# A helical minibinder against a MoaF-like domain-containing protein

The starting design is a 69-residue minibinder that lays two helices across the strands and loops of its target, a MoaF-like domain-containing protein from Flavobacteriales.

Target sequence: MNTTSKKFYTNSRLKIKMNAIVLEMLFETENKMSFTIIDGGGKIENGYTETVETKVTELRTNLFLITWKEISGTTISQIHDLENKLVYTNITMTNGKFYQTTGTIITHNPY

Starting design: SDEERRELLRDLEEAKEDMEEIARRKVREIIRNAKNESPATVSARIDRLYRRMFYALLIIMNMIMPAAQ

Backbone model:
């Protein structure tokens, strides 16, 4: 038993398809993530980037829960299932409306 | 379906109303904290805030809605 460190999701880079858009997520630190629009489907400027403060929880090997709040007040709860290449996203808006959507992981570079 | 799409658009429009209230609060904070900054600097910060709010909503719309047919 010589495991003296554990790998955090930090420095992971993922390209994710969510319906009409493709975005890239970069987990810069244990509590900071930046996303970039790779293909905005003609409606969102490609290259648009924002940074959010995140909490990342490893549920088990290759299964992560990521949560953050957007500047709009919307809260996001997202699961990255790296084994099945799926992303489950729960979106709760300030007026209480709740949406669930599923996306796919196109690529994952753990650094 | 068309009805599910219309319901989503109504929900997003209601969220815009809440979002605008949040934006007004953040604008007041920007102005309050801008003591000795130029008007141009303050205006740029407000413009960036509205751009960020607009794109946040637009991204959500496109994550939820199916791709255009």
């Amino acid at each position: 038993m010589n495991t003296t460190s554990k790998k955090f999701y930090t420095n992971s880079r993922l390209k994710i398809k969510m319906n009409a858009i493709v975005l890239e997520m970069l987990f810069e630190t244990e509590n900071k993530m930046s996303f970039t629009i790779i293909d905005g489907g003609g409606k969102i400027e490609n290259g648009y980037t924002e940074t959010v403060e995140t909490k990342v929880t490893e549920l088990r090997t290759n299964l992560f829960l990521i949560t953050w709040k957007e500047i709009s007040g919307t809260t996001i709860s997202q699961i990255h299932d790296l084994e099945n290449k799926l992303v489950y996203t729960n979106i709760t808006m300030t007026n209480g409306k709740f949406y669930q959507t599923t996306g796919t992981i196109i690529t994952h570079n753990p650094y | 379906s068309d009805e599910e799409r219309r319901e989503l658009l109504r929900d997003l429009e209601e969220a815009k109303e809440d979002m605008e209230e949040i934006a007004r609060r953040k604008v007041r904070e920007i102005i309050r904290n801008a003591k000795n900054e130029s008007p141009a600097t303050v205006s740029a910060r407000i413009d960036r805030l509205y751009r960020r709010m607009f794109y946040a909503l637009l991204i959500i719309m496109n994550m939820i809605m199916p791709a255009a047919q």

The binder's first helix runs past target Tyr99, Lys97, Met93, Ser72 and Ile71. Its second helix forms salt bridges with target Glu45 and Glu50, covers a hydrophobic surface that includes Phe35, Ile37, Ile44, Tyr48 and Ile91, and ends beside target Asn19.

All structures and outcomes here come from computational prediction, and none is measured. Each step is compared with the working design, meaning the best design up to that point.

Step 1. What D11E does to predicted binding is strengthen it, and the change is kept. In the first helix, Glu11 lies against target Lys97 and hydrogen-bonds to target Tyr99 as Asp11 did, though without the salt bridge to Lys97. Binder Lys26 gains a hydrogen bond to the backbone of target Ile71, while other contacts come and go. The longer side chain may let the helix settle differently, but no single contact explains the gain.

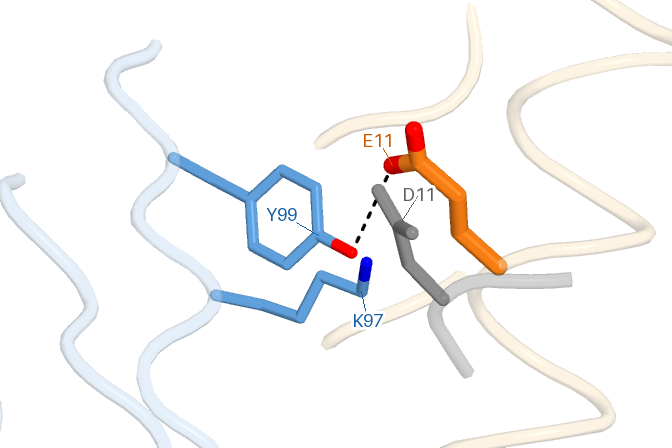
D11E beside target Lys97 and Tyr99, with the old side chain in gray, the new one in orange and target residues in blue. Only one of the repeated predictions is pictured each time, with dashes for its possible hydrogen bonds; the text counts only contacts that most of the models share.

Step 2. Once I22N and Y55W are made, the modelled interaction with the target is undermined, so neither is kept. Binder Ile22 rests on target Ser72 and Thr94, whereas Asn22 offers only a hydrogen bond to Thr94. In the second helix, Trp55 retains the tyrosine's packing against target Ile44, Glu45 and Tyr48 but loses its hydrogen bond to Glu45. Binder Glu11 and Lys26 also lose their hydrogen bonds. Either change could be responsible.

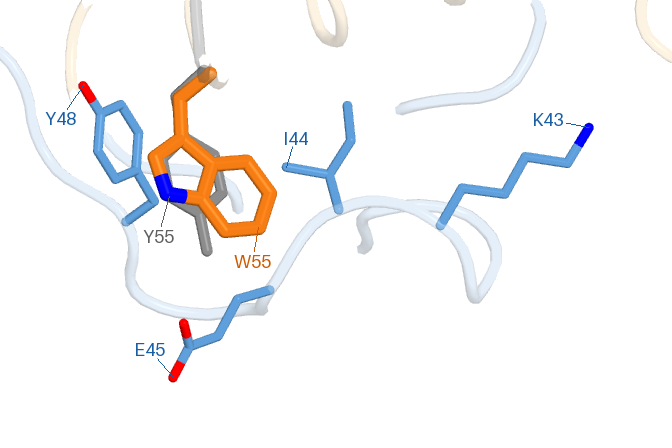
Y55W with target Lys43, Ile44, Glu45 and Tyr48.

Step 3. Predicted affinity after L58D stands far below that of the working design. Leu58, in the binder's second helix, sits against target Ile44, and with aspartate there the binder cannot be placed reliably. A short, charged side chain is probably a poor partner for this hydrophobic loop residue. Leucine stays.

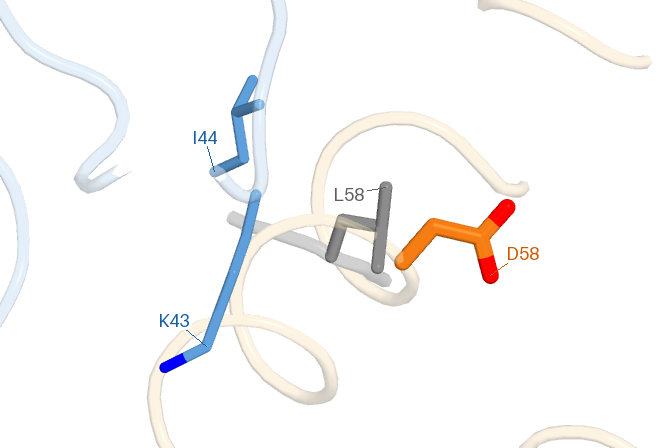
L58D laid onto the earlier design's pose, near target Lys43 and Ile44.

Step 4. The K26I variant, set against the working design, is predicted to be a much weaker binder and is dropped. Binder Lys26 lies along target Ile71 and hydrogen-bonds to its backbone. The variant has no dependable pose, so the reason must be inferred: isoleucine has neither the reach nor the side-chain donor for that bond.

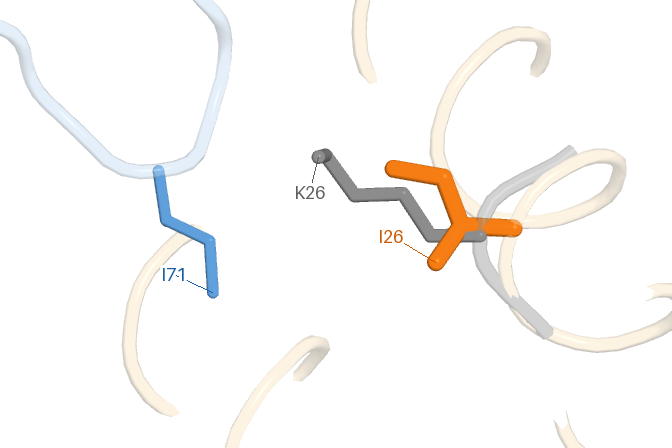
K26I laid onto the earlier design's pose, beside target Ile71.

Step 5. I64L leaves predicted binding about as it is, and isoleucine stays. At the end of the second helix, Ile64 touches target Tyr99 and Thr101. Leucine keeps both and adds target Ile91, which suggests that either aliphatic shape fits this patch of strands.

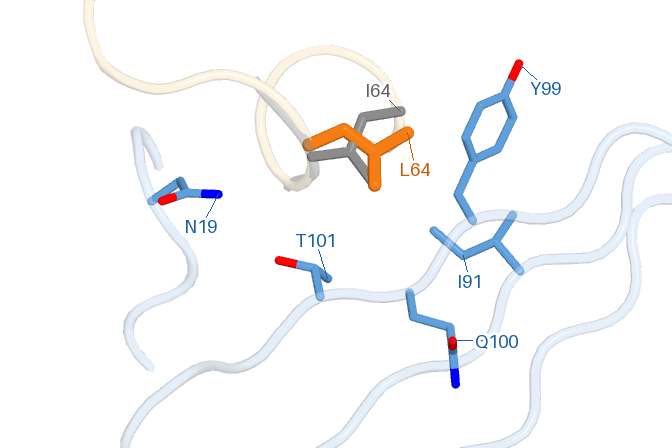
I64L with target Asn19, Ile91, Tyr99 and Thr101.

Step 6. Once M53K is made, the computed interaction is severely undermined, and the change is discarded. Met53, in the binder's second helix, rests against target Ser72, while the lysine variant finds no trustworthy placement. The side chains are similar in length, so the likely difficulty is a charge where the helix closes against the target loop.

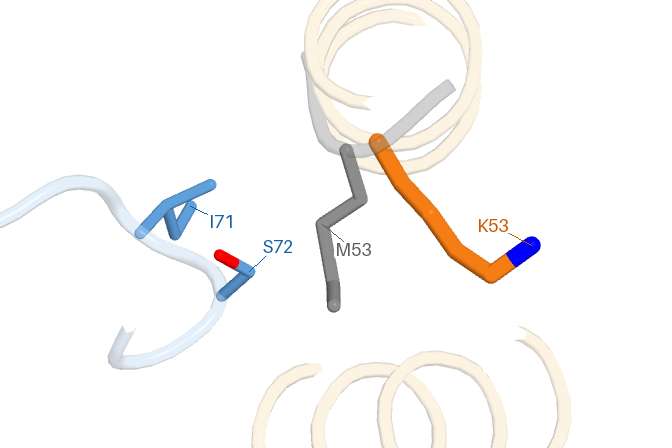
M53K with target Ile71 and Ser72.

Step 7. Expected affinity after E14I stands about level with that of the working design, which keeps glutamate. Binder Glu14 forms a salt bridge with target Lys97, whereas Ile14 only grazes target Asn95. That salt bridge appears to contribute little.

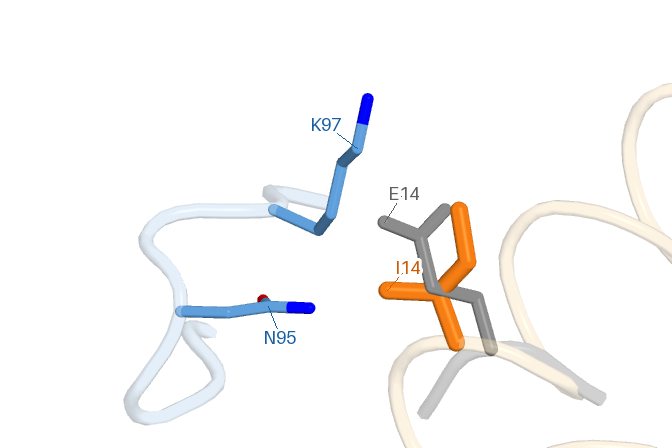
E14I with target Asn95 and Lys97.

Step 8. Set against the working design, the L8Q variant is a weaker binder in the prediction and is set aside. Leu8, early in the first helix, leans on target Tyr99. Gln8 makes no lasting contact, and binder Glu11 loses its hydrogen bond to the same tyrosine. Nonpolar packing on the ring may hold this end of the helix in place.

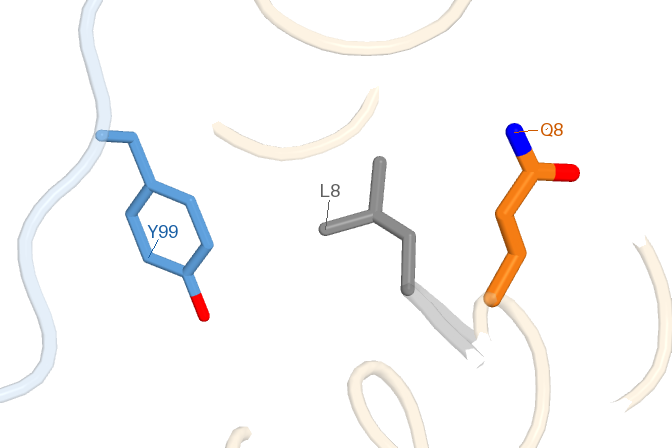
L8Q beside target Tyr99.

Step 9. What R48Y and M63T together do to predicted binding is weaken it, and neither is kept. Binder position 48 trades a salt bridge with target Glu50 for packing on target Ile71. Binder Met63 reaches target Met18, Ile21 and Ile91 and makes backbone hydrogen bonds to Asn19 and Thr101, while Thr63 merely touches Thr101. The salt bridge from binder Arg51 to target Glu45 also goes, as does the backbone bond from binder Asn62 to target Ala20. The losses around position 63 look more serious, but the two changes are not separated.

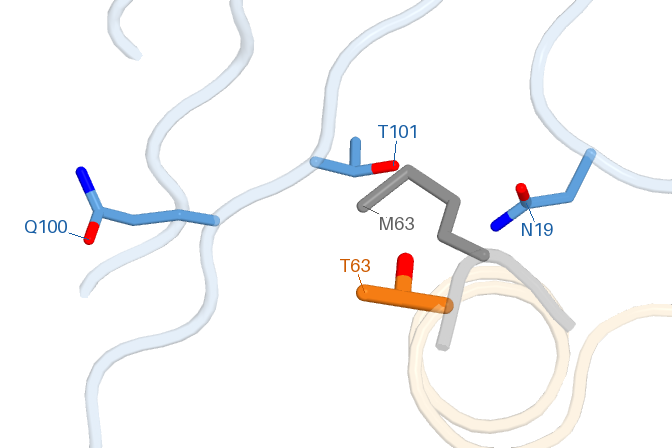
M63T with target Asn19, Gln100 and Thr101, the old binder laid onto the new pose.

Step 10. Once L49M is made, the modelled interaction is preserved much as in the working design, so leucine stays. Binder Leu49 packs against target Ile71, which methionine only brushes. New contacts elsewhere, including binder Met53 on that same isoleucine, may compensate.

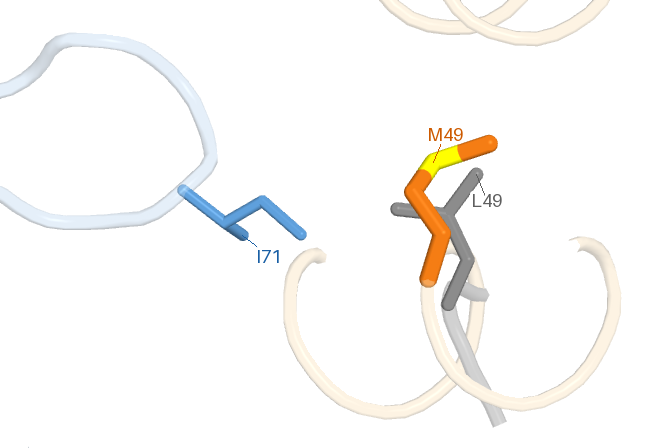
L49M beside target Ile71.

Step 11. Predicted affinity after N62G and A67P stands above that of the working design, and both are carried forward. Near the end of the second helix, Gly62 keeps the backbone hydrogen bond to target Ala20 but gives up the asparagine's packing on Ala20, Ile21 and Ile44. Binder Met63 also leaves target Ile21. In the binder's tail, Pro67 settles against target Asn19, where alanine had no stable contact. Glycine may allow a closer approach and proline may stiffen the tail, but neither can be credited alone.

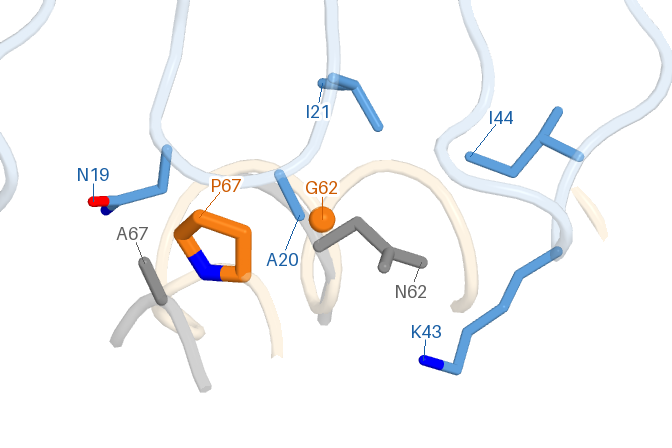
N62G and A67P with target Asn19, Ala20, Ile21, Lys43 and Ile44.

Step 12. The D18F variant, set against the working design, is computed to bind far more weakly and is dropped. Asp18, in the binder's first helix, hydrogen-bonds to target Asn95. With phenylalanine the binder's position becomes uncertain, plausibly because the bulky ring cannot make that bond and crowds a polar loop.

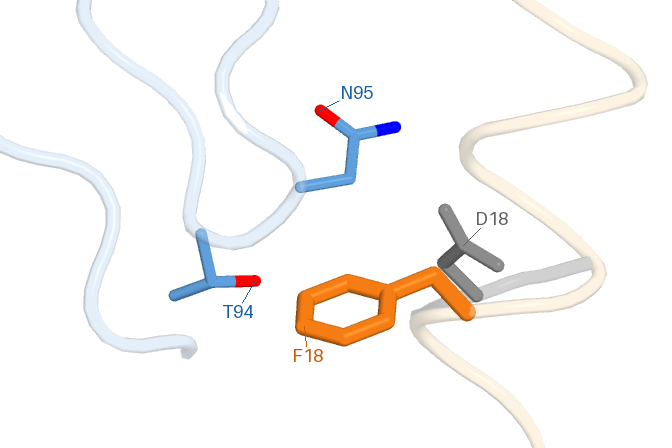
D18F laid onto the earlier design's pose, near target Thr94 and Asn95.

Step 13. P67E leaves expected binding essentially as it is, and proline stays. Binder Glu67 keeps the contact with target Asn19, adds one with Ala20 and forms a salt bridge with target Lys17. These additions bring no clear benefit, though the result suggests that proline is not uniquely suited to this position.

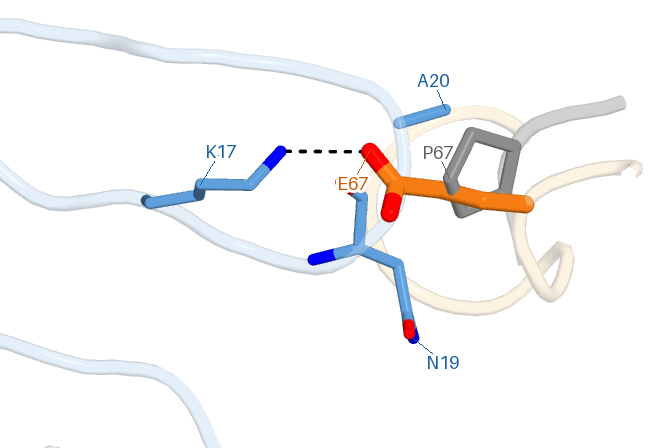
P67E with target Lys17, Asn19 and Ala20.

Step 14. Once M19Y is made, the predicted interaction is strengthened, and the change joins the working design. Met19, in the binder's first helix, only skims target Ser72 and Met93. Tyrosine packs against both and hydrogen-bonds to target Glu70, Ser72 and Thr74, although binder Met63 loses touch with target Ile91. The ring seems to fill an underused space while bringing its hydroxyl to a cluster of polar partners.

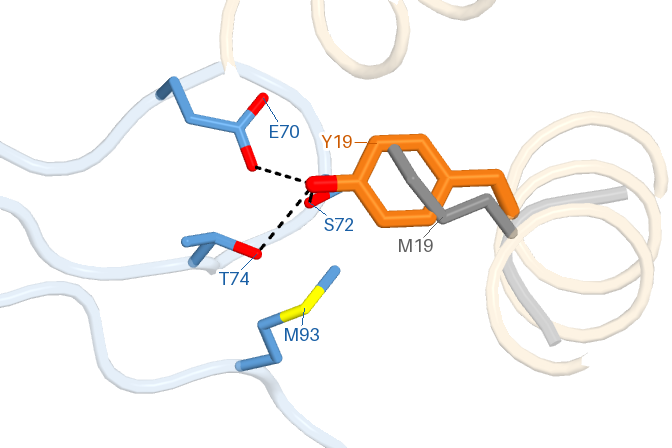
M19Y with target Glu70, Ser72, Thr74 and Met93.

Step 15. Computed affinity after I64L, now tried on the updated working design, stands about level with it, and isoleucine again stays. Leucine keeps the packing on target Ile91 and Tyr99 and adds Thr101, but loses a backbone hydrogen bond to target Asn19. As in step 5, the two side chains appear interchangeable.

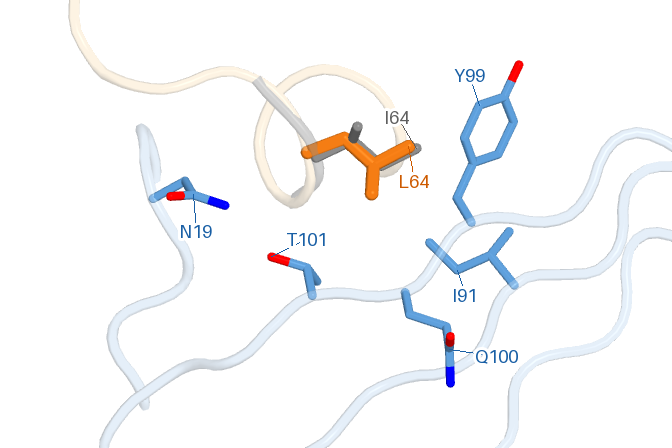
I64L among target Asn19, Ile91, Tyr99 and Thr101.

Step 16. The variant with I22L and R48I is predicted to be a weaker binder than the working design and is not kept. Binder position 22 touches target Ser72 with either side chain, and position 48 has no persistent target contact before or after. The contacts do not explain the decline or show which change causes it.

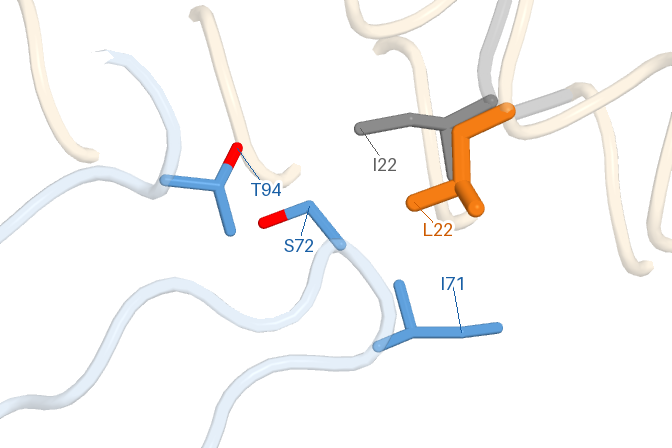
I22L with target Ile71, Ser72 and Thr94.

Step 17. What M53V does to modelled binding is weaken it greatly, so methionine stays. Binder Met53 lies against target Ile71 and Ser72, and valine holds on to neither. The binder shifts, and its Tyr19 loses contact with target Met93. Taken with step 6, this suggests that the position needs both length and nonpolar character.

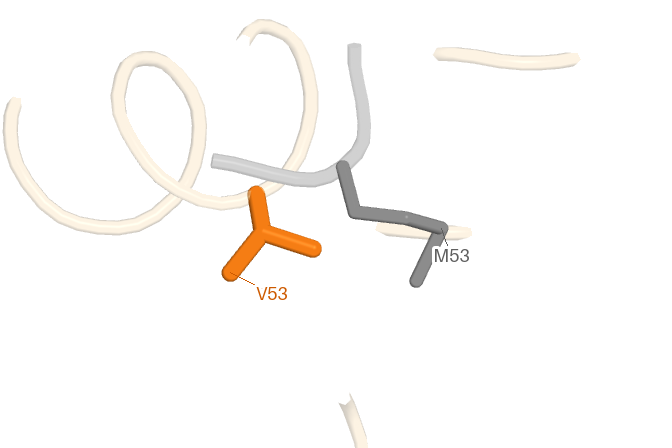
M53V, the old binder laid onto the new pose, with no target residue near enough to be drawn.

Step 18. Once L58E is made, the predicted interaction is badly undermined, and the change is discarded. Glutamate loses the leucine's contact with target Ile44 and finds no steady partner as the binder moves on the target. Since aspartate also fares poorly, the likely problem is negative charge in place of hydrophobic packing, which extra length does not repair.

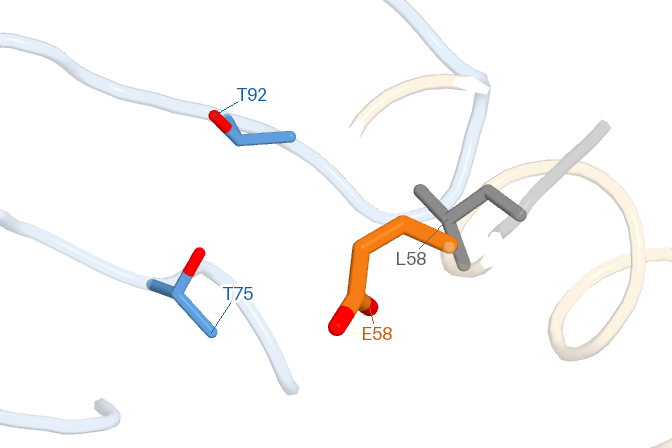
L58E with target Thr75 and Thr92, the old binder laid onto the new pose.

Step 19. Expected affinity after I60F stands below that of the working design, which keeps isoleucine. Ile60, in the second helix, sits on target Thr74 and Ile91. Phenylalanine keeps Ile91 but leaves Thr74 for target Met93 and Tyr99. Meanwhile binder Leu8 comes off target Tyr99, and binder Glu11 stops packing against target Lys97. The larger ring may intrude on the seat of the first helix.

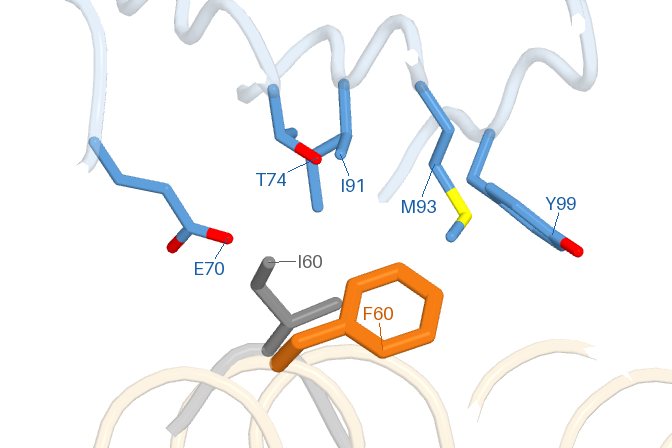
I60F with target Glu70, Thr74, Ile91, Met93 and Tyr99.

The best design overall is the one reached in step 14, carrying D11E, M19Y, N62G and A67P. It is predicted to bind far better than the start, and its interface is modelled with confidence.

Final design: SDEERRELLRELEEAKEDYEEIARRKVREIIRNAKNESPATVSARIDRLYRRMFYALLIIMGMIMPPAQ

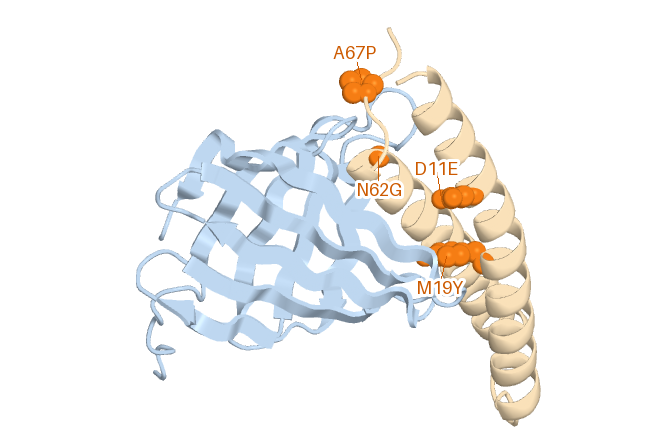
The final complex, with the target in pale blue, the binder in pale orange and the side chains that differ from the start as orange spheres.

Along the binder's first helix, the predictions favor leucine at 8 and glutamate at 11, facing target Tyr99 and Lys97. They also favor side chains that reach specific hydrogen-bond partners: aspartate at 18 for target Asn95, tyrosine at 19 for target Glu70, Ser72 and Thr74, and lysine at 26 for the backbone of target Ile71.

Along the second helix, they favor nonpolar side chains of fitting size: methionine at 53 against target Ile71 and Ser72, leucine at 58 on target Ile44, and isoleucine at 60 on target Thr74 and Ile91. Binder Gly62 and Pro67 are favored as a pair beside target Asn19 and Ala20. The case for keeping binder Ile22, Arg48, Tyr55 and Met63 rests only on paired changes, while binder Arg51, Arg52 and Ile59 contact the target but are untested. Positions 14, 49, 64 and 67 tolerate the alternatives tried.

The predictions weigh most heavily against an acid at binder position 58, a charged or short side chain at 53, an aromatic ring at 18 and a short nonpolar residue at 26. They also disfavor a polar residue at 8 and aromatic bulk at 60.